Client: The target is NudC domain-containing protein 2: MSAPFEERSGVVPCGTPWGQGYQTLEEVFIEVQVPPGTRAQDIQCGLQSRHVALAVGGREILKGKLFDSTIADEGTWTLEDRKMVRIVLTKTKRDAANCWTSLLESEYAADPWVQDQMQRKLTLERFQKENWGLNSSSCT

The starting minibinder has 67 residues: MEKEVALEIFEDGNVLLRIDIIDGNYYLYEPPSPEPRKISKREFRRIMRRYPRAGRRLLRELERILQ

Modelled complex:
Amino acid sequence: MSAPFEERSGVVPCGTPWGQGYQTLEEVFIEVQVPPGTRAQDIQCGLQSRHVALAVGGREILKGKLFDSTIADEGTWTLEDRKMVRIVLTKTKRDAANCWTSLLESEYAADPWVQDQMQRKLTLERFQKENWGLNSSSCT
Amino acid sequence: MEKEVALEIFEDGNVLLRIDIIDGNYYLYEPPSPEPRKISKREFRRIMRRYPRAGRRLLRELERILQ
């Protein structure tokens, strides 16, 4: 149950029974595998500042209080390729010290090694973002 | 491509609108009406531009999904 810091996809995923979650400084991503042939009308999703709910075909997949607050009007979800629902939330606290160590307040916590890798990734992202103008002109 | 895509825009934690994209056709659902209205791609983009954060994110995701 580990994901190396240097994963080539550029994210540090935390696995769940239904898919995975990962984060950036500003956003939280939740990817939920759904049965092949799932249609748009089968998806019921609720996104609020501190709560998420997702049901597929009437079966609850994910429901609960998020680890930390998000900006309610910026939450989005898509069903793609009839096999995945992708939820994207915008964190209200966006600095590297505010790493989500679990998806929900009481569920889907990453193990300590994954938490450390997530924190390292956010710290690197902050450094790159704060130095973006300098690094983009002198990165040779 | 044979992609089925669905998305929603939220306001104050409630669904403001939903759009399903099925075989290149855009269907808009506006609660409380249960019936969709078929819209053009141009109208879809105009609706998304009304929501500067969520709409831009969704347009970017759709370009990735539908290409």
């Amino acid at each position: 149950m580990s994901a190396p810091f240097e994963e080539r996809s550029g994210v540090v995923p935390c696995g769940t029974p239904w898919g995975q979650g990962y984060q950036t400084l500003e956003e939280v991503f939740i990817e939920v595998q759904v049965p092949p042939g799932t249609r748009a009308q089968d998806i019921q999703c609720g996104l609020q500042s501190r709560h998420v709910a997702l049901a597929v075909g009437g079966r609850e997949i994910l429901k609960g209080k998020l680890f930390d607050s998000t900006i309610a009007d910026e939450g989005t979800w898509t069903l793609e390729d009839r096999k995945m629902v992708r939820i994207v939330l915008t964190k209200t606290k966006r600095d590297a010290a505010n790493c989500w160590t679990s998806l929900l307040e009481s569920e889907y916590a990453a193990d300590p090694w994954v938490q450390d890798q997530m924190q390292r990734k956010l710290t690197l992202e902050r450094f790159q973002k704060e130095n973006w103008g300098l690094n983009s002109s002198s990165c040779t | 491509m044979e992609k089925e895509v669905a998305l929603e825009i939220f306001e104050d934690g409630n669904v403001l609108l939903r759009i399903d994209i099925i075989d290149g056709n855009y269907y808009l659902y506006e609660p409380p009406s249960p019936e969709p209205r078929k819209i053009s791609k141009r109208e879809f983009r105009r609706i998304m531009r009304r929501y500067p954060r969520a709409g831009r994110r969704l347009l970017r995701e759709l370009e990735r999904i539908l290409q």

Where do they meet?

Consultant: Around the target strand running from Gly75 to Glu80. The binder's first strand lies beside Trp77 and Leu79, while its second helix covers Thr76 and Thr78 and reaches the charged Glu27, Glu80 and Arg86. Nothing here is measured: structures and outcomes alike are computed predictions.

Client: What happens with binder glutamate 4 to lysine and arginine 60 to lysine?

Consultant: Predicted binding is reduced. Glu4 rests against target Arg39 and hydrogen-bonds to the Ala40 backbone, whereas Lys4 moves to Asp81, perhaps repelled by Arg39. Position 60 loses only a faint contact with Glu27, though neither edit is tested alone.

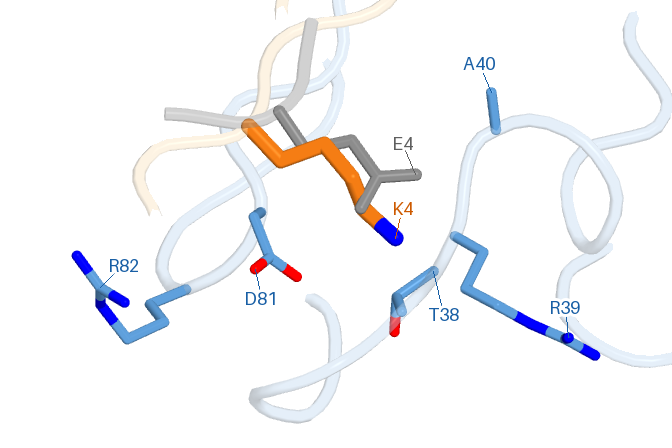
Glutamate 4 to lysine near target Arg39, Ala40 and Asp81, with old side chains gray, new ones orange and target residues blue throughout the close-ups. These views use one predicted model apiece and draw its polar contacts as dashes; a bond that most other predictions lack is treated as absent in the text.

Client: And isoleucine 65 to lysine, in the second helix?

Consultant: It is predicted to bind worse. Lysine forms a salt bridge with target Glu80 but gives up isoleucine's packing on Thr78, and an exposed ion pair may not repay that loss.

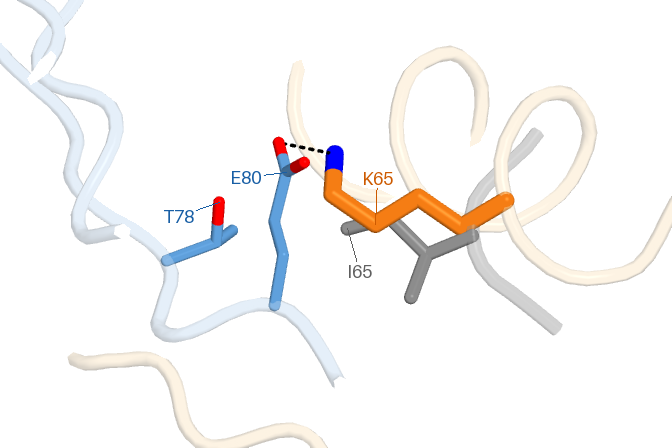
Isoleucine 65 to lysine beside target Thr78 and Glu80.

Client: What about glutamate 61 to glutamine with isoleucine 65 to tryptophan?

Consultant: Predicted binding is essentially unchanged. Neutral Gln61 drops the salt bridge to target Arg86, and Trp65 leaves Thr78 and Glu80 for Asp81. Either these contacts matter little or the edits offset each other. The starting design remains the parent sequence.

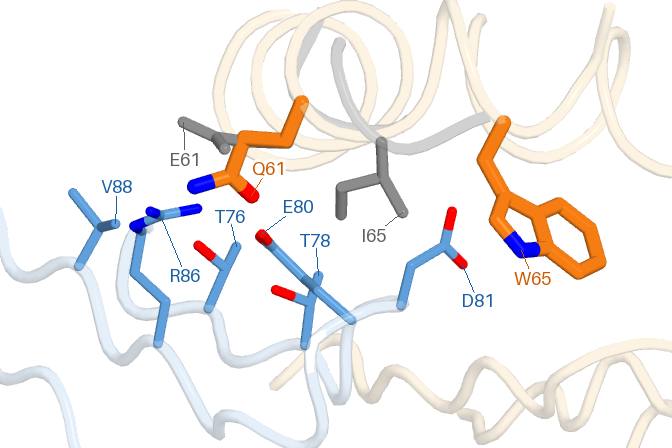
Glutamate 61 to glutamine and isoleucine 65 to tryptophan near target Thr78, Glu80, Asp81 and Arg86.

Client: Glutamate 61 to arginine?

Consultant: Predicted binding is improved. The salt bridge switches from target Arg86 to Glu80, and Arg61 packs against both. That added packing probably helps outweigh the like charge of Arg86. This becomes the parent sequence.

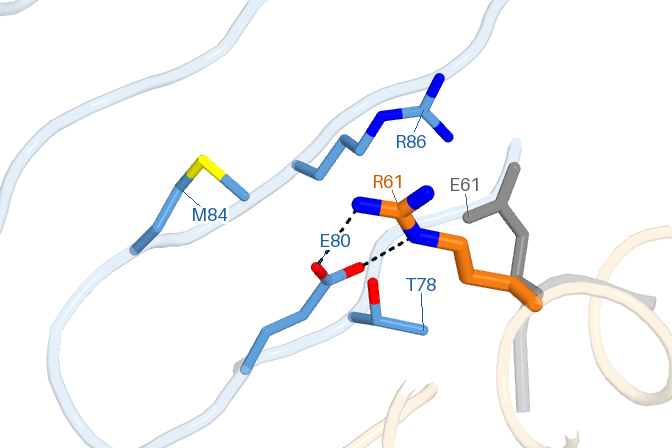
Glutamate 61 to arginine near target Glu80 and Arg86.

Client: How about arginine 18 to tyrosine with arginine 61 to aspartate?

Consultant: The pair is computed to be strongly unfavorable. On the second strand, Tyr18 still touches target Trp77 but loses arginine's hydrogen bonds to the Ala40 and Ile43 backbone. Short, acidic Asp61 loses Glu80 and only grazes Arg86. Either loss could be responsible.

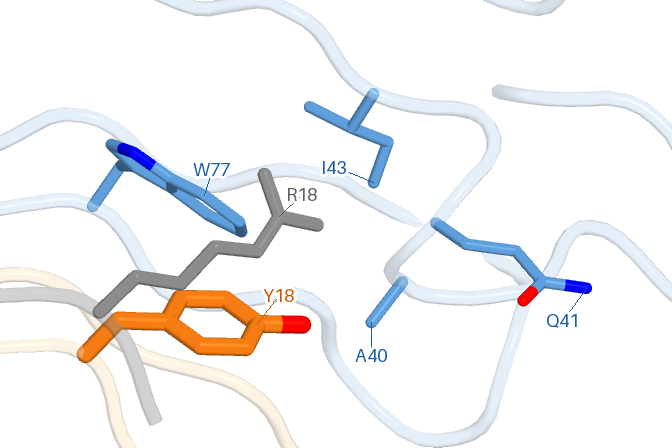
Arginine 18 to tyrosine near target Ala40, Ile43 and Trp77.

Client: And arginine 61 to lysine?

Consultant: Predicted binding is greatly reduced. Lysine stays near the positive target Arg86 but loses both the packing and the Glu80 salt bridge. Charge alone seems insufficient; arginine's reach and flat guanidinium group may be what fits.

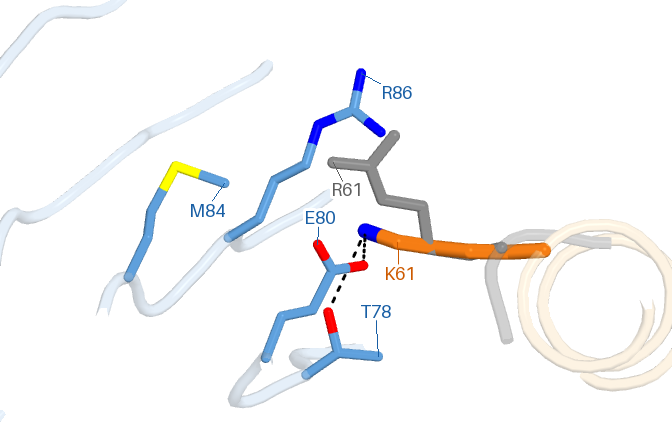
Arginine 61 to lysine near target Glu80 and Arg86.

Client: What does leucine 58 to arginine do?

Consultant: It is predicted to be severely damaging. Leu58 sits on target Thr76, and a long, charged replacement may not fit that nonpolar contact. The variant has no reliable placement on the target, so its new contacts are unknown.

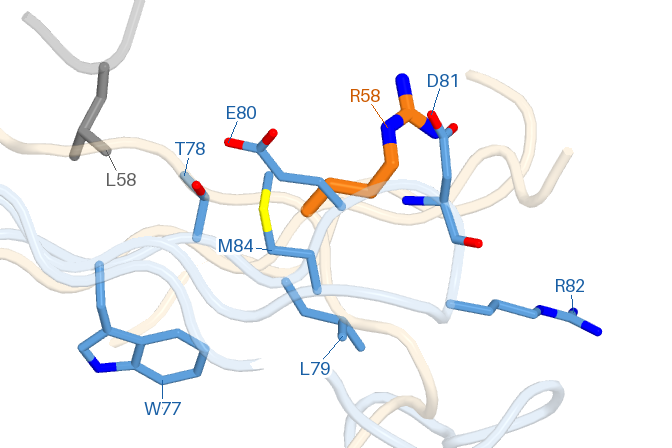
Leucine 58 to arginine, overlaid on the parent's pose, with target Trp77, Thr78, Leu79 and Glu80.

Client: Alanine 6 to serine with alanine 54 to aspartate?

Consultant: This variant is far inferior by the score, and its position on the target is uncertain. In the parent, Ala6 nestles against target Ala40 and Trp77, while Ala54 lies near Asp73 and Thr76. A hydroxyl in the nonpolar spot, or an acid beside Asp73, could be costly.

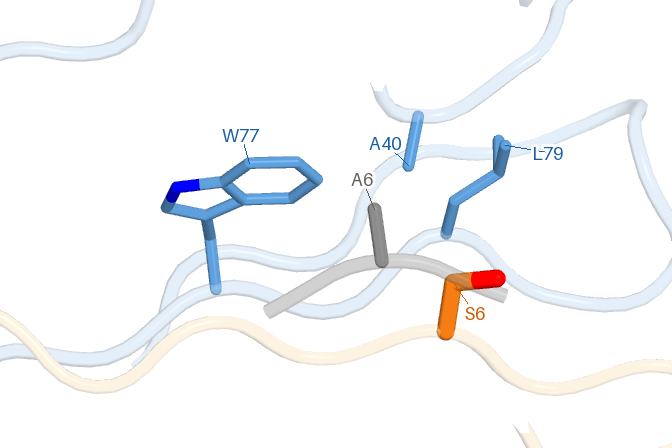
Alanine 6 to serine near target Ala40, Trp77 and Leu79.

Client: What about alanine 6 to glycine with phenylalanine 10 to methionine?

Consultant: Together they are predicted to bind much worse. Gly6 keeps the backbone hydrogen bond to target Leu79 but has no side chain to pack on Ala40 or Trp77. Met10 retains Leu47 and also loses Trp77. Uncovering that ring from both positions may explain the drop.

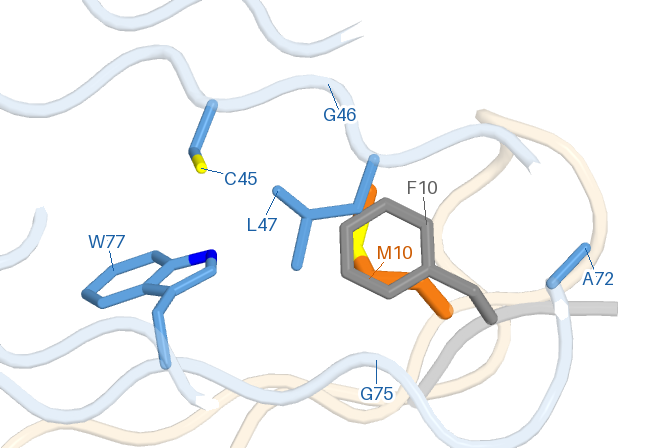
Phenylalanine 10 to methionine near target Leu47 and Trp77.

Client: And glutamate 4 to isoleucine with leucine 7 to phenylalanine?

Consultant: Predicted binding is sharply reduced. In this parent, Glu4 forms salt bridges with target Arg39 and Arg82, which isoleucine cannot do. Ile4 and Phe7 both settle on Thr78, which Leu7 only brushes, and binder Arg18 loses its hydrogen bonds to the target backbone. The strand appears to have shifted.

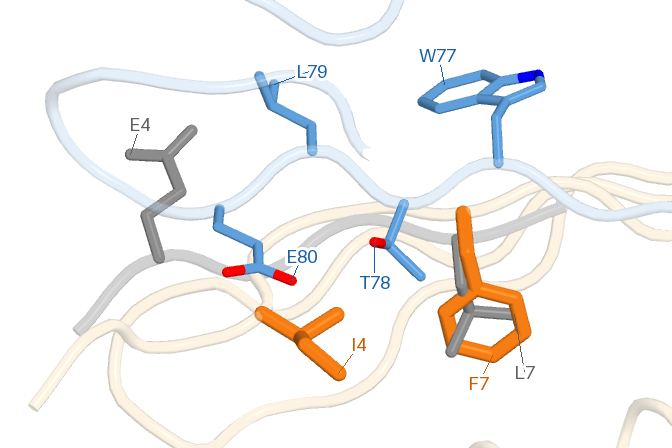
Glutamate 4 to isoleucine and leucine 7 to phenylalanine near target Trp77 and Thr78, with the parent overlaid on the new pose.

Client: Glutamate 8 to proline with arginine 61 to lysine?

Consultant: That is computed to be highly unfavorable, with no dependable binding arrangement. Glu8 normally packs against and hydrogen-bonds to target Trp77, and proline, lacking a backbone NH, suits strands poorly. Lys61 is already predicted to be damaging alone, so proline's share is unclear.

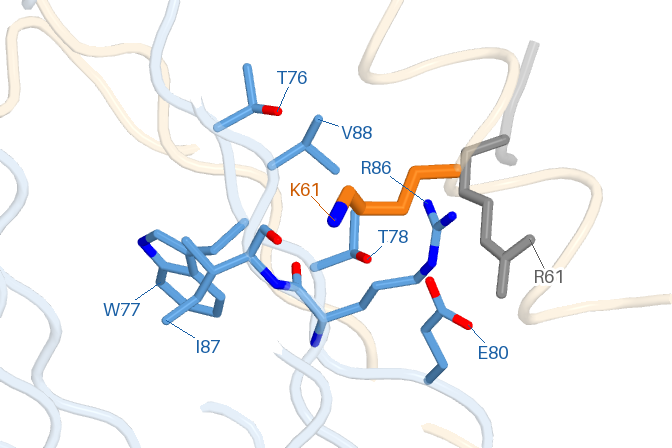
Arginine 61 to lysine, overlaid on the parent's pose, near target Glu80 and Arg86.

Client: How does alanine 6 to glutamine with aspartate 20 to glutamate fare?

Consultant: It is predicted to bind far worse, and its placement is unresolved. Both original residues touch target Ala40, and both replacements are longer, so crowding is plausible, though unconfirmed.

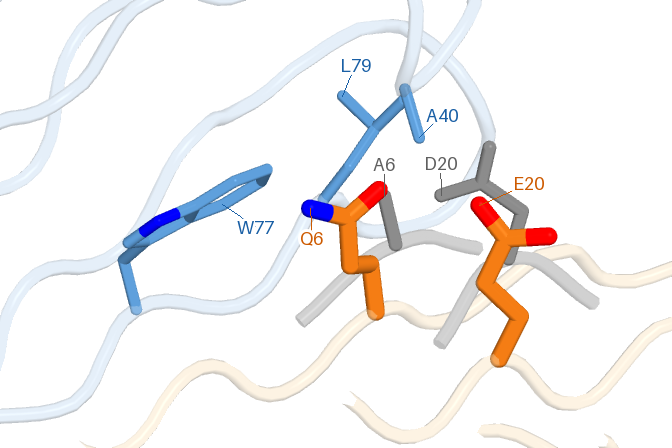
Alanine 6 to glutamine and aspartate 20 to glutamate near target Ala40, Trp77 and Leu79.

Client: What about valine 5 to arginine with phenylalanine 10 to glutamine?

Consultant: This is predicted to be advantageous. Val5 hardly reaches target Leu79, whereas Arg5 forms a salt bridge with Asp81. Gln10 gives up Trp77 but keeps Leu47, and its amide hydrogen-bonds to the Cys45 and Leu47 backbone. Strand pairing also extends, joining binder Gln10 to Gly75 and binder Glu8 to Trp77. The credit cannot be divided, and both edits enter the parent sequence.

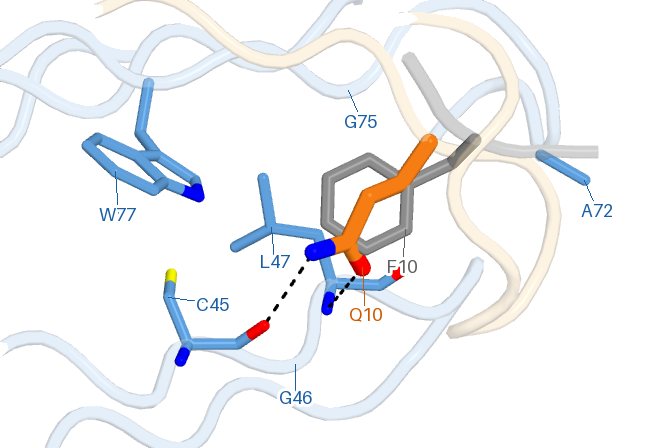
Phenylalanine 10 to glutamine near target Cys45, Leu47, Gly75 and Trp77.

Client: Glutamate 8 to phenylalanine with aspartate 12 to asparagine?

Consultant: The combination is much inferior by the score. Phe8 still touches target Trp77, but Glu8's hydrogen bonds to it disappear, including the backbone pairing. In the following loop, Asn12 loses Asp12's hold on Ser49 and Ala72. Packing alone apparently cannot replace these polar links.

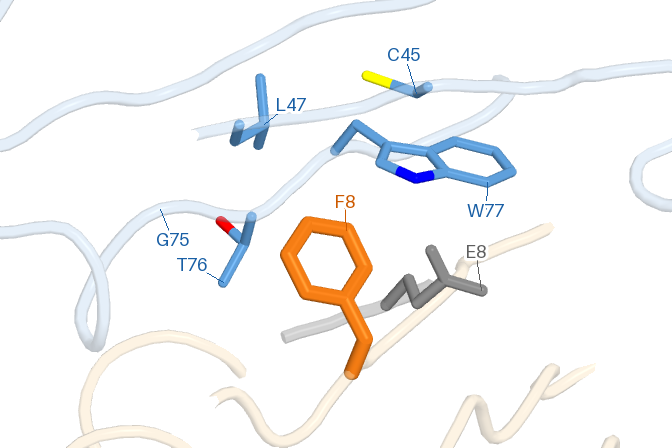
Glutamate 8 to phenylalanine near target Leu47 and Trp77.

Client: And arginine 57 to glutamate?

Consultant: Predicted binding is reduced. Arg57 forms a salt bridge with target Glu27 and hydrogen-bonds to Thr76, Thr90 and the backbone of Glu74 and Val88. Glutamate trades that network for a salt bridge to Arg86, probably too little compensation.

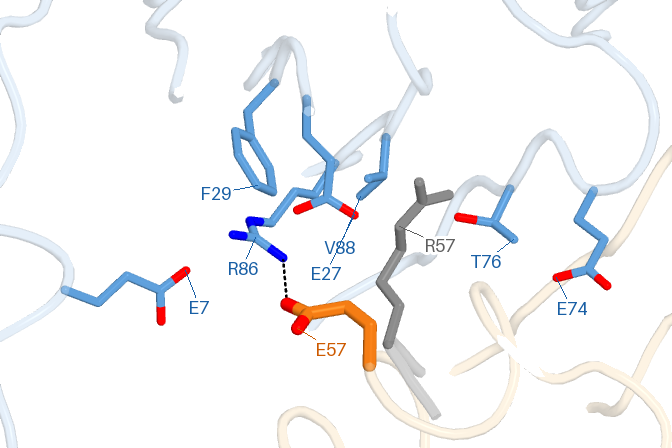
Arginine 57 to glutamate near target Glu27, Glu74, Thr76, Arg86 and Val88.

Client: What about alanine 54 to lysine?

Consultant: It is predicted to be very damaging. Alanine only skims target Thr76, while lysine presses against Asp73, Glu74 and Thr76. Binder Glu8 loses its backbone pairing with Trp77, suggesting that the extra bulk pries the strands apart.

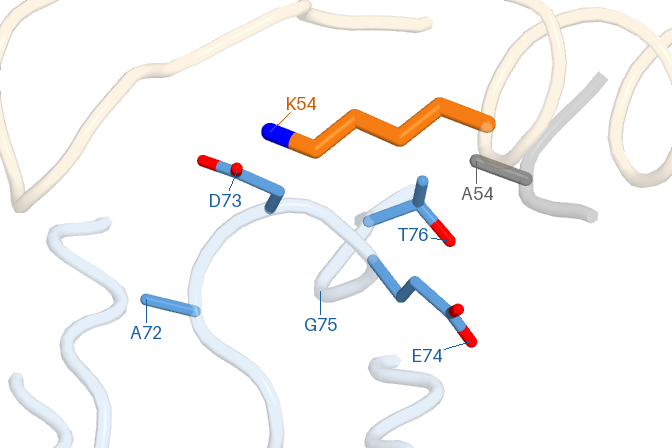
Alanine 54 to lysine near target Asp73, Glu74 and Thr76.

Client: Which design comes out best overall?

Consultant: The one combining valine 5 to arginine, phenylalanine 10 to glutamine and glutamate 61 to arginine, which has a confidently modelled interface and is predicted to bind far better than the start: MEKERALEIQEDGNVLLRIDIIDGNYYLYEPPSPEPRKISKREFRRIMRRYPRAGRRLLRRLERILQ

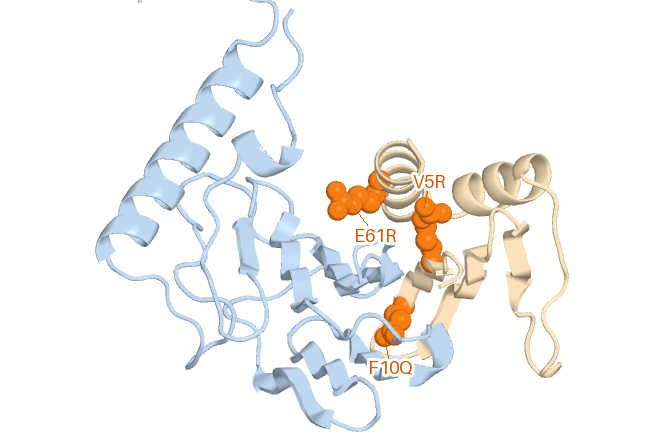
The final complex, with the target pale blue, the binder pale orange and side chains differing from the start as orange spheres.

Client: So what does this target want from a binder?

Consultant: The predictions favor a strand paired along target Gly75, Trp77 and Leu79. On the binder, that means small Ala6 and hydrogen-bonding Glu8 against Trp77, Gln10 reaching the backbone around Leu47, and Asp12 anchoring the loop. Acidic Glu4 faces Arg39, and basic Arg5 faces Asp81. Most of these preferences rest on paired edits.

Single edits give firmer evidence for the helix: arginine at 57 and 61 toward target Glu27 and Glu80, nonpolar side chains at 58 and 65, and a small one at 54. The predictions argue against lysine at 54, 61 or 65, arginine at 58, glutamate at 57, and changes that loosen the strand pairing.